Side-chain replacements in a nanobody designed against a PepSY domain-containing protein

The target was a PepSY domain-containing protein from Hyphomicrobium.

Target sequence: MHRLHRRCTFAAALFAMLAGGFAHADDVGPETAKRLLSEGRIKPLSEILDAVRSQVAGEMLEVELELEKTGYVYELKLLRPDGKVQEIEADAASGKILKIEDDD

Starting nanobody, numbered sequentially along the chain: EVQLVESGGGLVQPGGSLRLSCAASGRTSSLWAMGWFRQAPGKGRELVASIISFDDFTYYPDSVEGRFTISRDNAKRMVYLQMNSLRAEDTAVYYCAASEGWLSLRKVDYWGQGTQVTVSS

Here is the predicted structure of the unmutated complex.
Amino acid sequence: MHRLHRRCTFAAALFAMLAGGFAHADDVGPETAKRLLSEGRIKPLSEILDAVRSQVAGEMLEVELELEKTGYVYELKLLRPDGKVQEIEADAASGKILKIEDDD
Amino acid sequence: EVQLVESGGGLVQPGGSLRLSCAASGRTSSLWAMGWFRQAPGKGRELVASIISFDDFTYYPDSVEGRFTISRDNAKRMVYLQMNSLRAEDTAVYYCAASEGWLSLRKVDYWGQGTQVTVSS
């Protein structure tokens, strides 16, 4: 599984297997994301990044869109100017930043 | 499988322009991101532009920002790189790239064959 698959398997498989929804994080593909965006059910990545950049400086290393039990979530990793990686989760429907973690 | 085929490379004078095209075929619905890398002789491949498959987010490194523009035509499954104000240091083989795994090109899953761009007077 590519980085999205490995991350989904690592995080989502542990919790999805417990909940019986093993493939939840792997259900979102690019065509589904396009439809969700056109229907207004998720916000564009550019809007999410604008919100994140107001709080976190850095260059985007990774971004994923996943379906969690709570809804669609953008998961981002940013490389800060000091060389450390910061992990961010944002609610894809609202654009609200849900979590910011330093990866020291 | 996904196949990427570049076209539009060639010889151009400094200050000139070229437009590269990348035709994507196969199971392209699995792609999150597409873009362009370049490789000058004796150097590694470097990203010069990327675009997200489902929205208009684009990224450019400082070395080309303001001179290069990536765009896409979803109906034709095409990605383009408009290169303006070309300089000798832009001479390289340009590769189309795509990712299945990420909304970025940090990990590339598919490469095109490359198209040569030479900027020389």

None of these binders was made or assayed, and all structures and effects on binding are predictions.

The first variant combined the binder replacements Ser30Asp, Phe54Ala and Tyr59Asp and ranked lower than the starting design, which remained the current lead. Phe54 in CDR2 had rested against the target's helical Ala33 and Lys34, while Ser30 and Tyr59 only grazed target Pro30 and Glu59. The variant could not be placed reliably. Losing the ring at 54 may have mattered, as may adding an acid beside target Glu59.

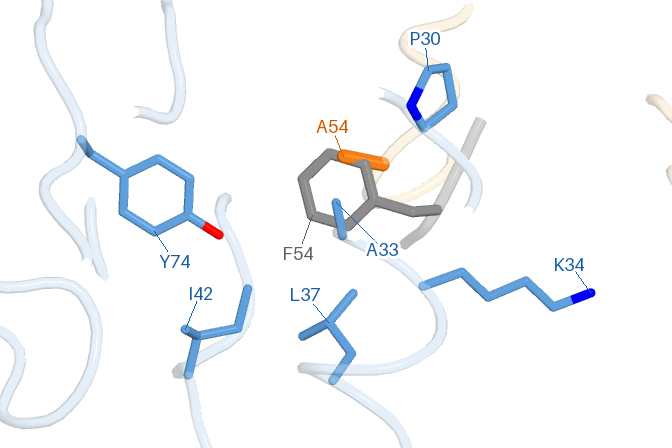
Phe54Ala near target Ala33, Lys34 and Leu37, with the old side chain gray, the new one orange and target residues blue. Each close-up shows one of several predicted models, with close polar atoms joined by dashes; a bond that most other predictions lack is treated as absent in the text.

Phe54Gln with Tyr59Phe also underperformed the lead in silico and was dropped. Again no dependable binding arrangement emerged. Since binder position 59 lost only a hydroxyl, the likelier cause was exchanging the ring against target Ala33 and Lys34 for a flexible, polar amide.

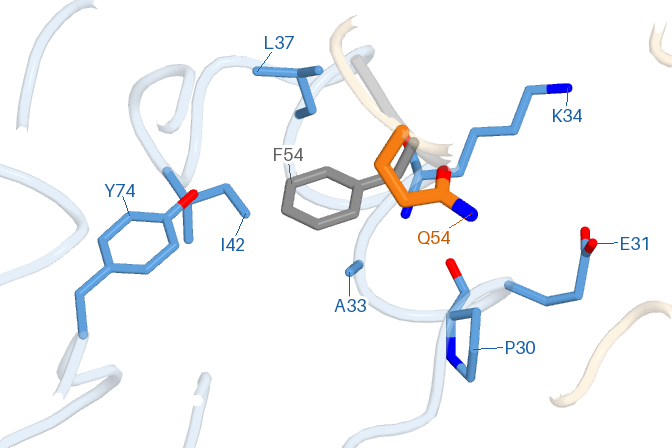
Phe54Gln laid onto the earlier design's pose, near target Ala33, Lys34 and Tyr74.

Ser30Thr with Tyr59Arg left the ranking about level, and the lead stood. Binder Thr30 skimmed target Pro30 as serine had, while Arg59 lay against target Met60 and hydrogen-bonded to its backbone. The pose shifted, bringing binder Trp102 against target Glu64 but also framework Arg72 near target Lys34. Repulsion between these positive charges may have offset the gains.

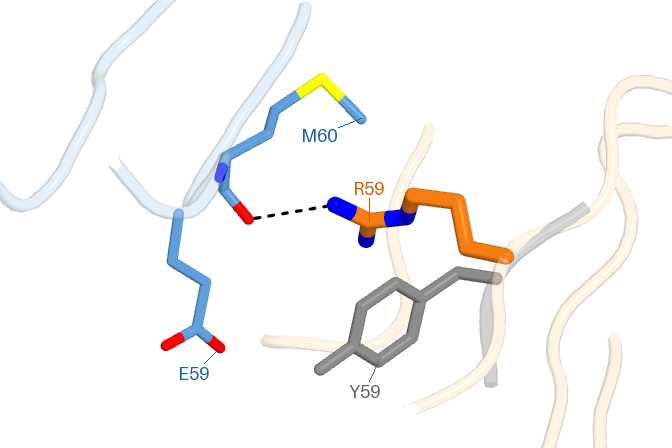
Tyr59Arg beside target Glu59 and Met60.

Ile52Leu with Ser53Gly, both in CDR2, ranked about the same as the lead and was not kept. Leu52 made only glancing contact with target Leu45, where isoleucine had packed, and Gly53 lost a faint contact with target Pro30. As the pose moved, binder Leu31 met target Pro30 and Glu31, but binder Trp32 left Pro30 and Phe54 left Lys34. Gains and losses apparently balanced.

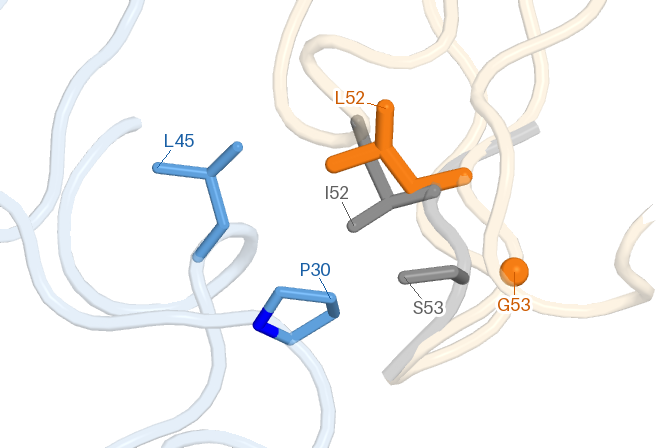
Ile52Leu and Ser53Gly with target Pro30 and Leu45.

Predicted binding was stronger with Ser53Thr and Phe57Tyr, and this variant became the current lead. In a shifted pose, binder Tyr57 kept the ring's contacts with target Leu45, Ser46 and Leu49, gave up Met60 and hydrogen-bonded to target Arg53. Tyrosine plausibly suited a hydrophobic patch with a polar rim. Binder Thr53 still only brushed target Pro30, although a contribution from it could not be excluded.

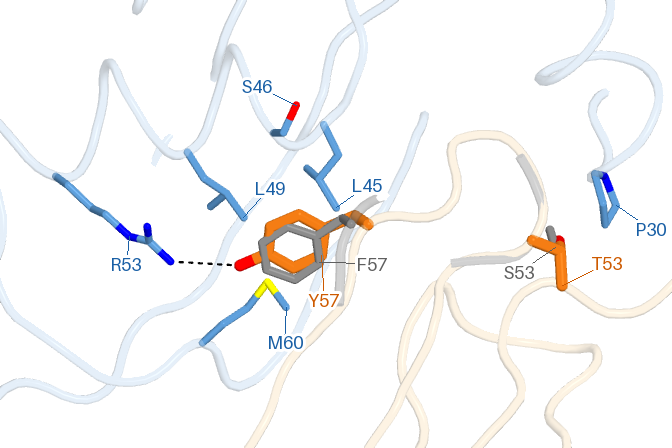
Phe57Tyr and Ser53Thr among target Pro30, Leu45, Leu49 and Arg53.

The single CDR1 replacement Trp32Glu ranked far worse and was discarded. The indole had covered target Gly29, Pro30 and Ala33, where a loop enters a helix, and with glutamate the pose became uncertain. These small, nonpolar residues offer a carboxylate no charged partner, so the site probably needed a broad hydrophobic face.

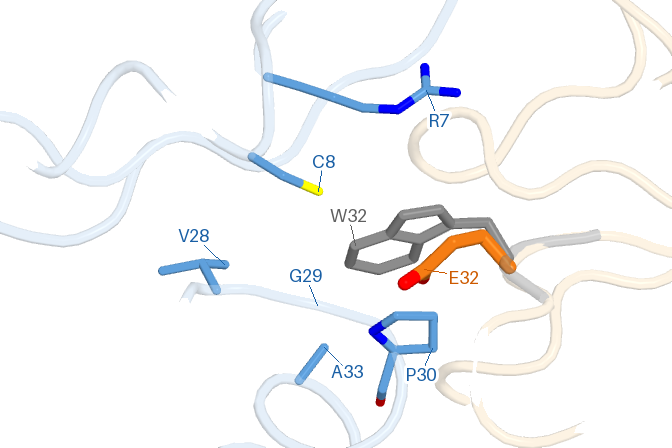
Trp32Glu laid onto the earlier design's pose, near target Gly29, Pro30 and Ala33.

Gly101Glu in CDR3 made no appreciable difference to the ranking, so the lead kept glycine. The glycine backbone had hydrogen-bonded to target Arg7, whereas glutamate found no lasting partner. That bond therefore seemed dispensable.

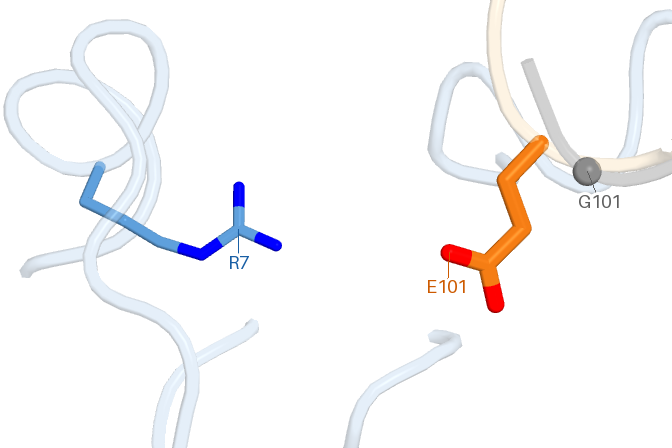
Gly101Glu with target Arg7.

Trp102Leu outperformed the lead in silico and replaced it. The CDR3 tryptophan had leaned on target Arg7 and Glu62, while leucine lay against Glu62 and Glu64 of the target strand. The smaller side chain may have fitted better along the aliphatic stems of these glutamates.

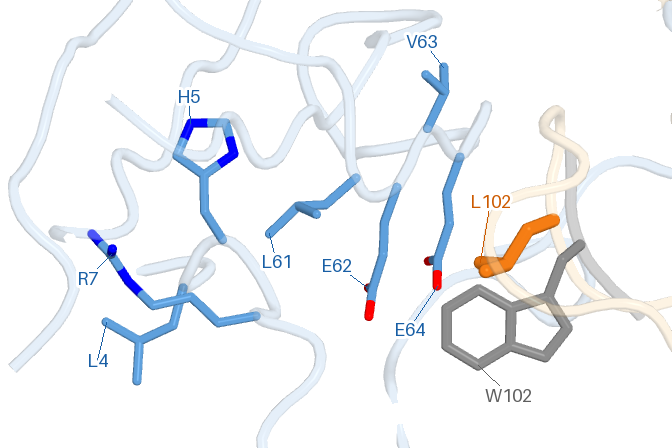
Trp102Leu near target Arg7, Glu62 and Glu64.

With Phe54Tyr and Leu103Glu, predicted binding was much weaker, and neither replacement was kept. The variant had no trustworthy pose. In the lead, binder Phe54 touched target Ala33, Lys34, Leu37 and Tyr74, while Leu103 rested on target Val63 and Glu64 and formed a backbone-to-backbone hydrogen bond with Val63. Putting a negative charge on this acidic strand was the more likely problem.

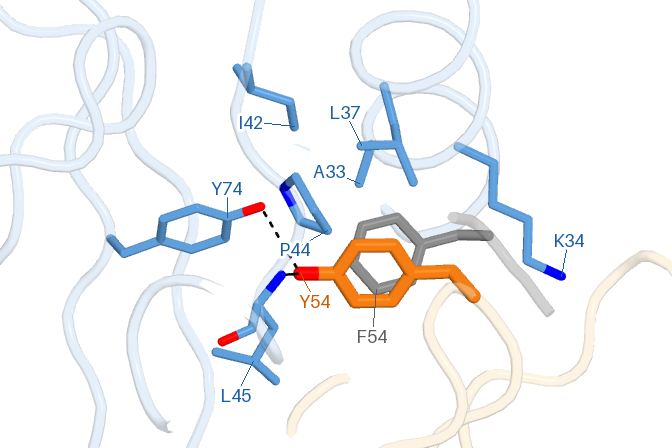
Phe54Tyr near target Lys34, Leu37, Leu45 and Tyr74.

A variant carrying Thr53Phe, Phe54Tyr and Ser104Leu ranked higher and was adopted as the lead. Binder Tyr54 retained the phenylalanine contacts and added hydrogen bonds to target Tyr74 and the Leu45 backbone, which supported blaming Glu103 for the preceding result. Neither Phe53 nor Leu104 contacted the target steadily, and the bond from Ser104 to the target Leu61 backbone disappeared. Binder Leu102 moved from target Glu62 to Val63, and Leu103 gained Met60 while losing Glu64 and its backbone bond with Val63. The tyrosine hydroxyl offered a plausible explanation for the gain, but its effect was not isolated.

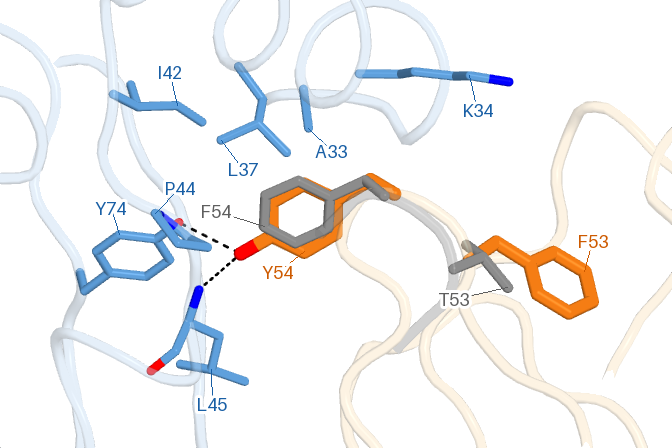
Phe54Tyr and Thr53Phe, with target Lys34, Leu37, Leu45 and Tyr74.

Asp55Gly with Leu103Phe ranked far lower, leaving the lead unchanged. Binder Asp55 had touched target Pro44 and hydrogen-bonded to the Leu45 backbone, and Leu103 had stretched along target Met60 to Val63. No convincing complex was obtained. Either removing the polar anchor in CDR2 or forcing a rigid ring against the strand could have been responsible.

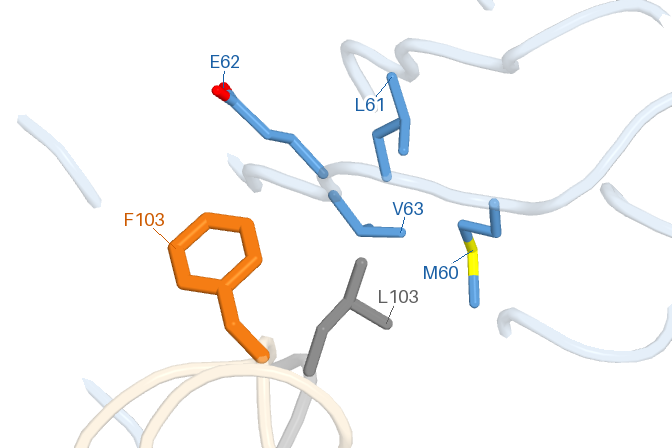
Leu103Phe beside target Met60, Leu61, Glu62 and Val63.

Met34Val with Phe53Thr ranked better and was carried forward. Binder position 34 in CDR1 had no persistent target contact before or after, and the restored Thr53 just reached target Pro30. New packing appeared elsewhere, with binder Ser29 on target Glu31, Ile52 on Leu45 and Arg106 on Glu62. The replacements may thus have acted indirectly, by adjusting how the loops sat.

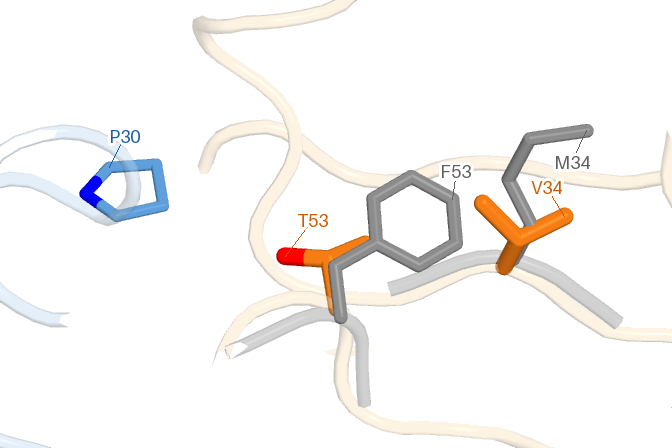
Phe53Thr and Met34Val with target Pro30, the old binder laid onto the new pose.

Ser29Gly, Tyr54Gln and Leu102Gly together underperformed markedly in silico and were rejected. In a shifted pose, binder Gln54 hydrogen-bonded to target Tyr74 and the Leu45 backbone and touched Leu37, but lacked the ring's packing on Ala33 and Lys34. Gly29 loosened its contact with target Glu31, and Gly102 lost both the packing on target Glu64 and the backbone bond with Val63. Binder Arg106 also lost its salt bridge to target Glu62. New hydrogen bonds from Asp55 to target Ser46 apparently could not compensate.

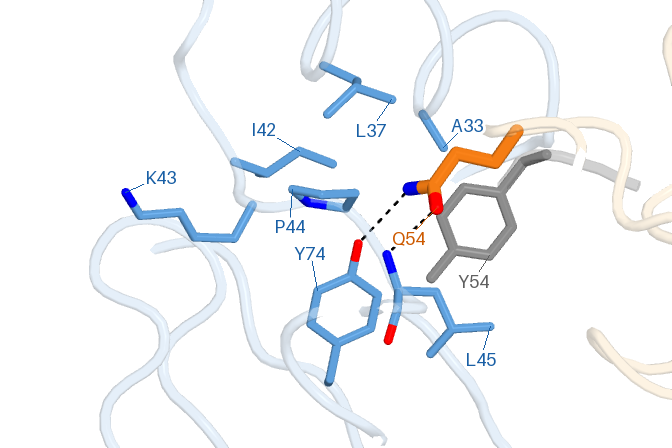
Tyr54Gln near target Ala33, Leu37, Leu45 and Tyr74.

Thr53Val alone ranked much worse, so threonine stayed. The only contact lost was a marginal one with target Pro30, too little to explain so large a drop. The hydroxyl may have helped shape CDR2, but glycine and phenylalanine had been tolerated here in other combinations, so it was not a general requirement.

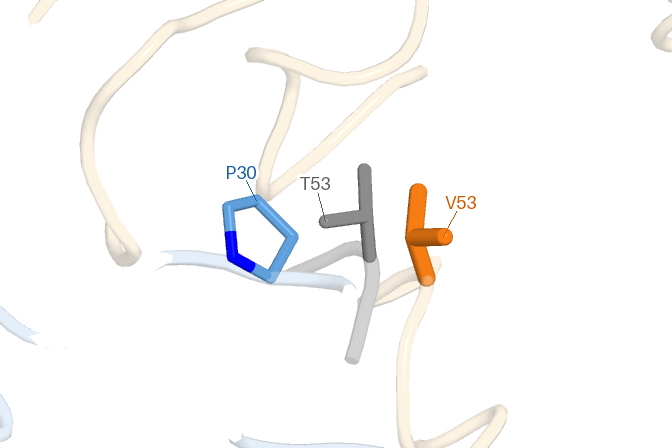
Thr53Val with target Pro30.

Predicted binding was far weaker with Asp55Ile and Tyr59Lys, and the lead was retained. Binder Asp55 had rested on target Leu45 and hydrogen-bonded to its backbone, and Tyr59 had lain over target Gly58 and Glu59. The variant's placement was unreliable. An isoleucine side chain cannot form that hydrogen bond, and arginine had been tolerated at 59, so suspicion fell mainly on position 55.

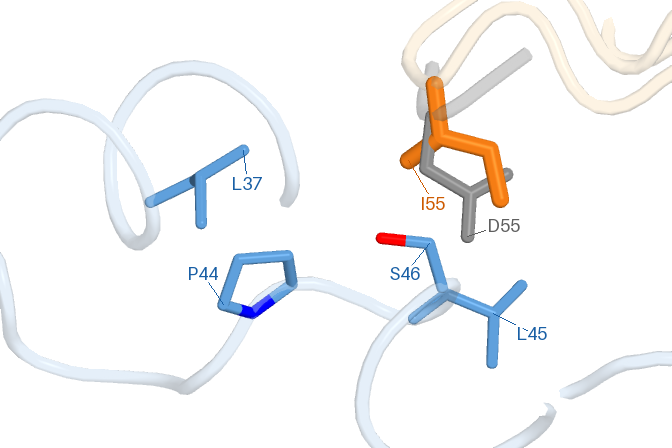
Asp55Ile near target Pro44, Leu45 and Ser46.

Leu102Phe with Leu104Tyr ranked far below the lead and was set aside. Binder Phe102 touched target Val63 but lost the backbone bond to it and the packing on Glu64. Leu104 by then spanned target Met60 to Val63, whereas tyrosine reached only Met60. Binder Leu103 and Arg106 lost their packing on target Glu62, and Ile52 came off Leu45. The rings probably prevented CDR3 from lying close to the strand.

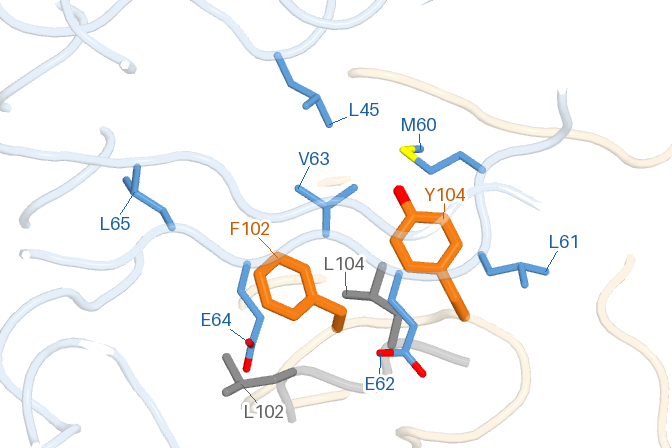
Leu102Phe and Leu104Tyr along the target strand from Met60 to Leu65.

The best design was the lead obtained with Met34Val and Phe53Thr. It ranked far higher than the start, with moderate confidence in its predicted interface, and differed from it by Met34Val, Ser53Thr, Phe54Tyr, Phe57Tyr, Trp102Leu and Ser104Leu.

Final sequence: EVQLVESGGGLVQPGGSLRLSCAASGRTSSLWAVGWFRQAPGKGRELVASIITYDDYTYYPDSVEGRFTISRDNAKRMVYLQMNSLRAEDTAVYYCAASEGLLLLRKVDYWGQGTQVTVSS

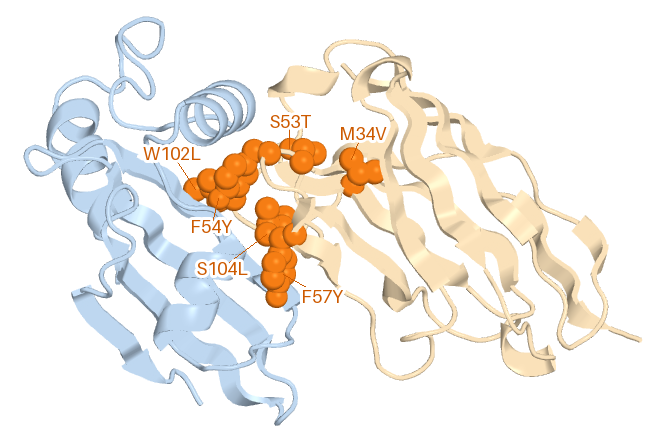
The final complex, with the target pale blue, the binder pale orange and side chains that differ from the start as orange spheres.

Overall, the predictions favored aromatic side chains against the target's helices and adjoining loops: binder Trp32 over target Val28, Gly29, Pro30 and Ala33, Tyr54 against Ala33 and Lys34 with a hydrogen bond to Tyr74, and Tyr57 on Leu49 and Met60. At target Leu45, they favored keeping binder Ile52 for packing and Asp55 for a hydrogen bond to the backbone. Along the target strand from Met60 to Glu64, they favored leucines at binder positions 102 to 104, with the Leu102 backbone bonded to Val63 and Arg106 forming a salt bridge with Glu62.

The predictions disfavored glutamate at binder position 32 and valine in place of Thr53. On the less certain evidence of combined replacements, they also argued against losing the ring at 54 or the aspartate at 55, and against glycine at 102, an acid at 103 or aromatic rings at 102 to 104.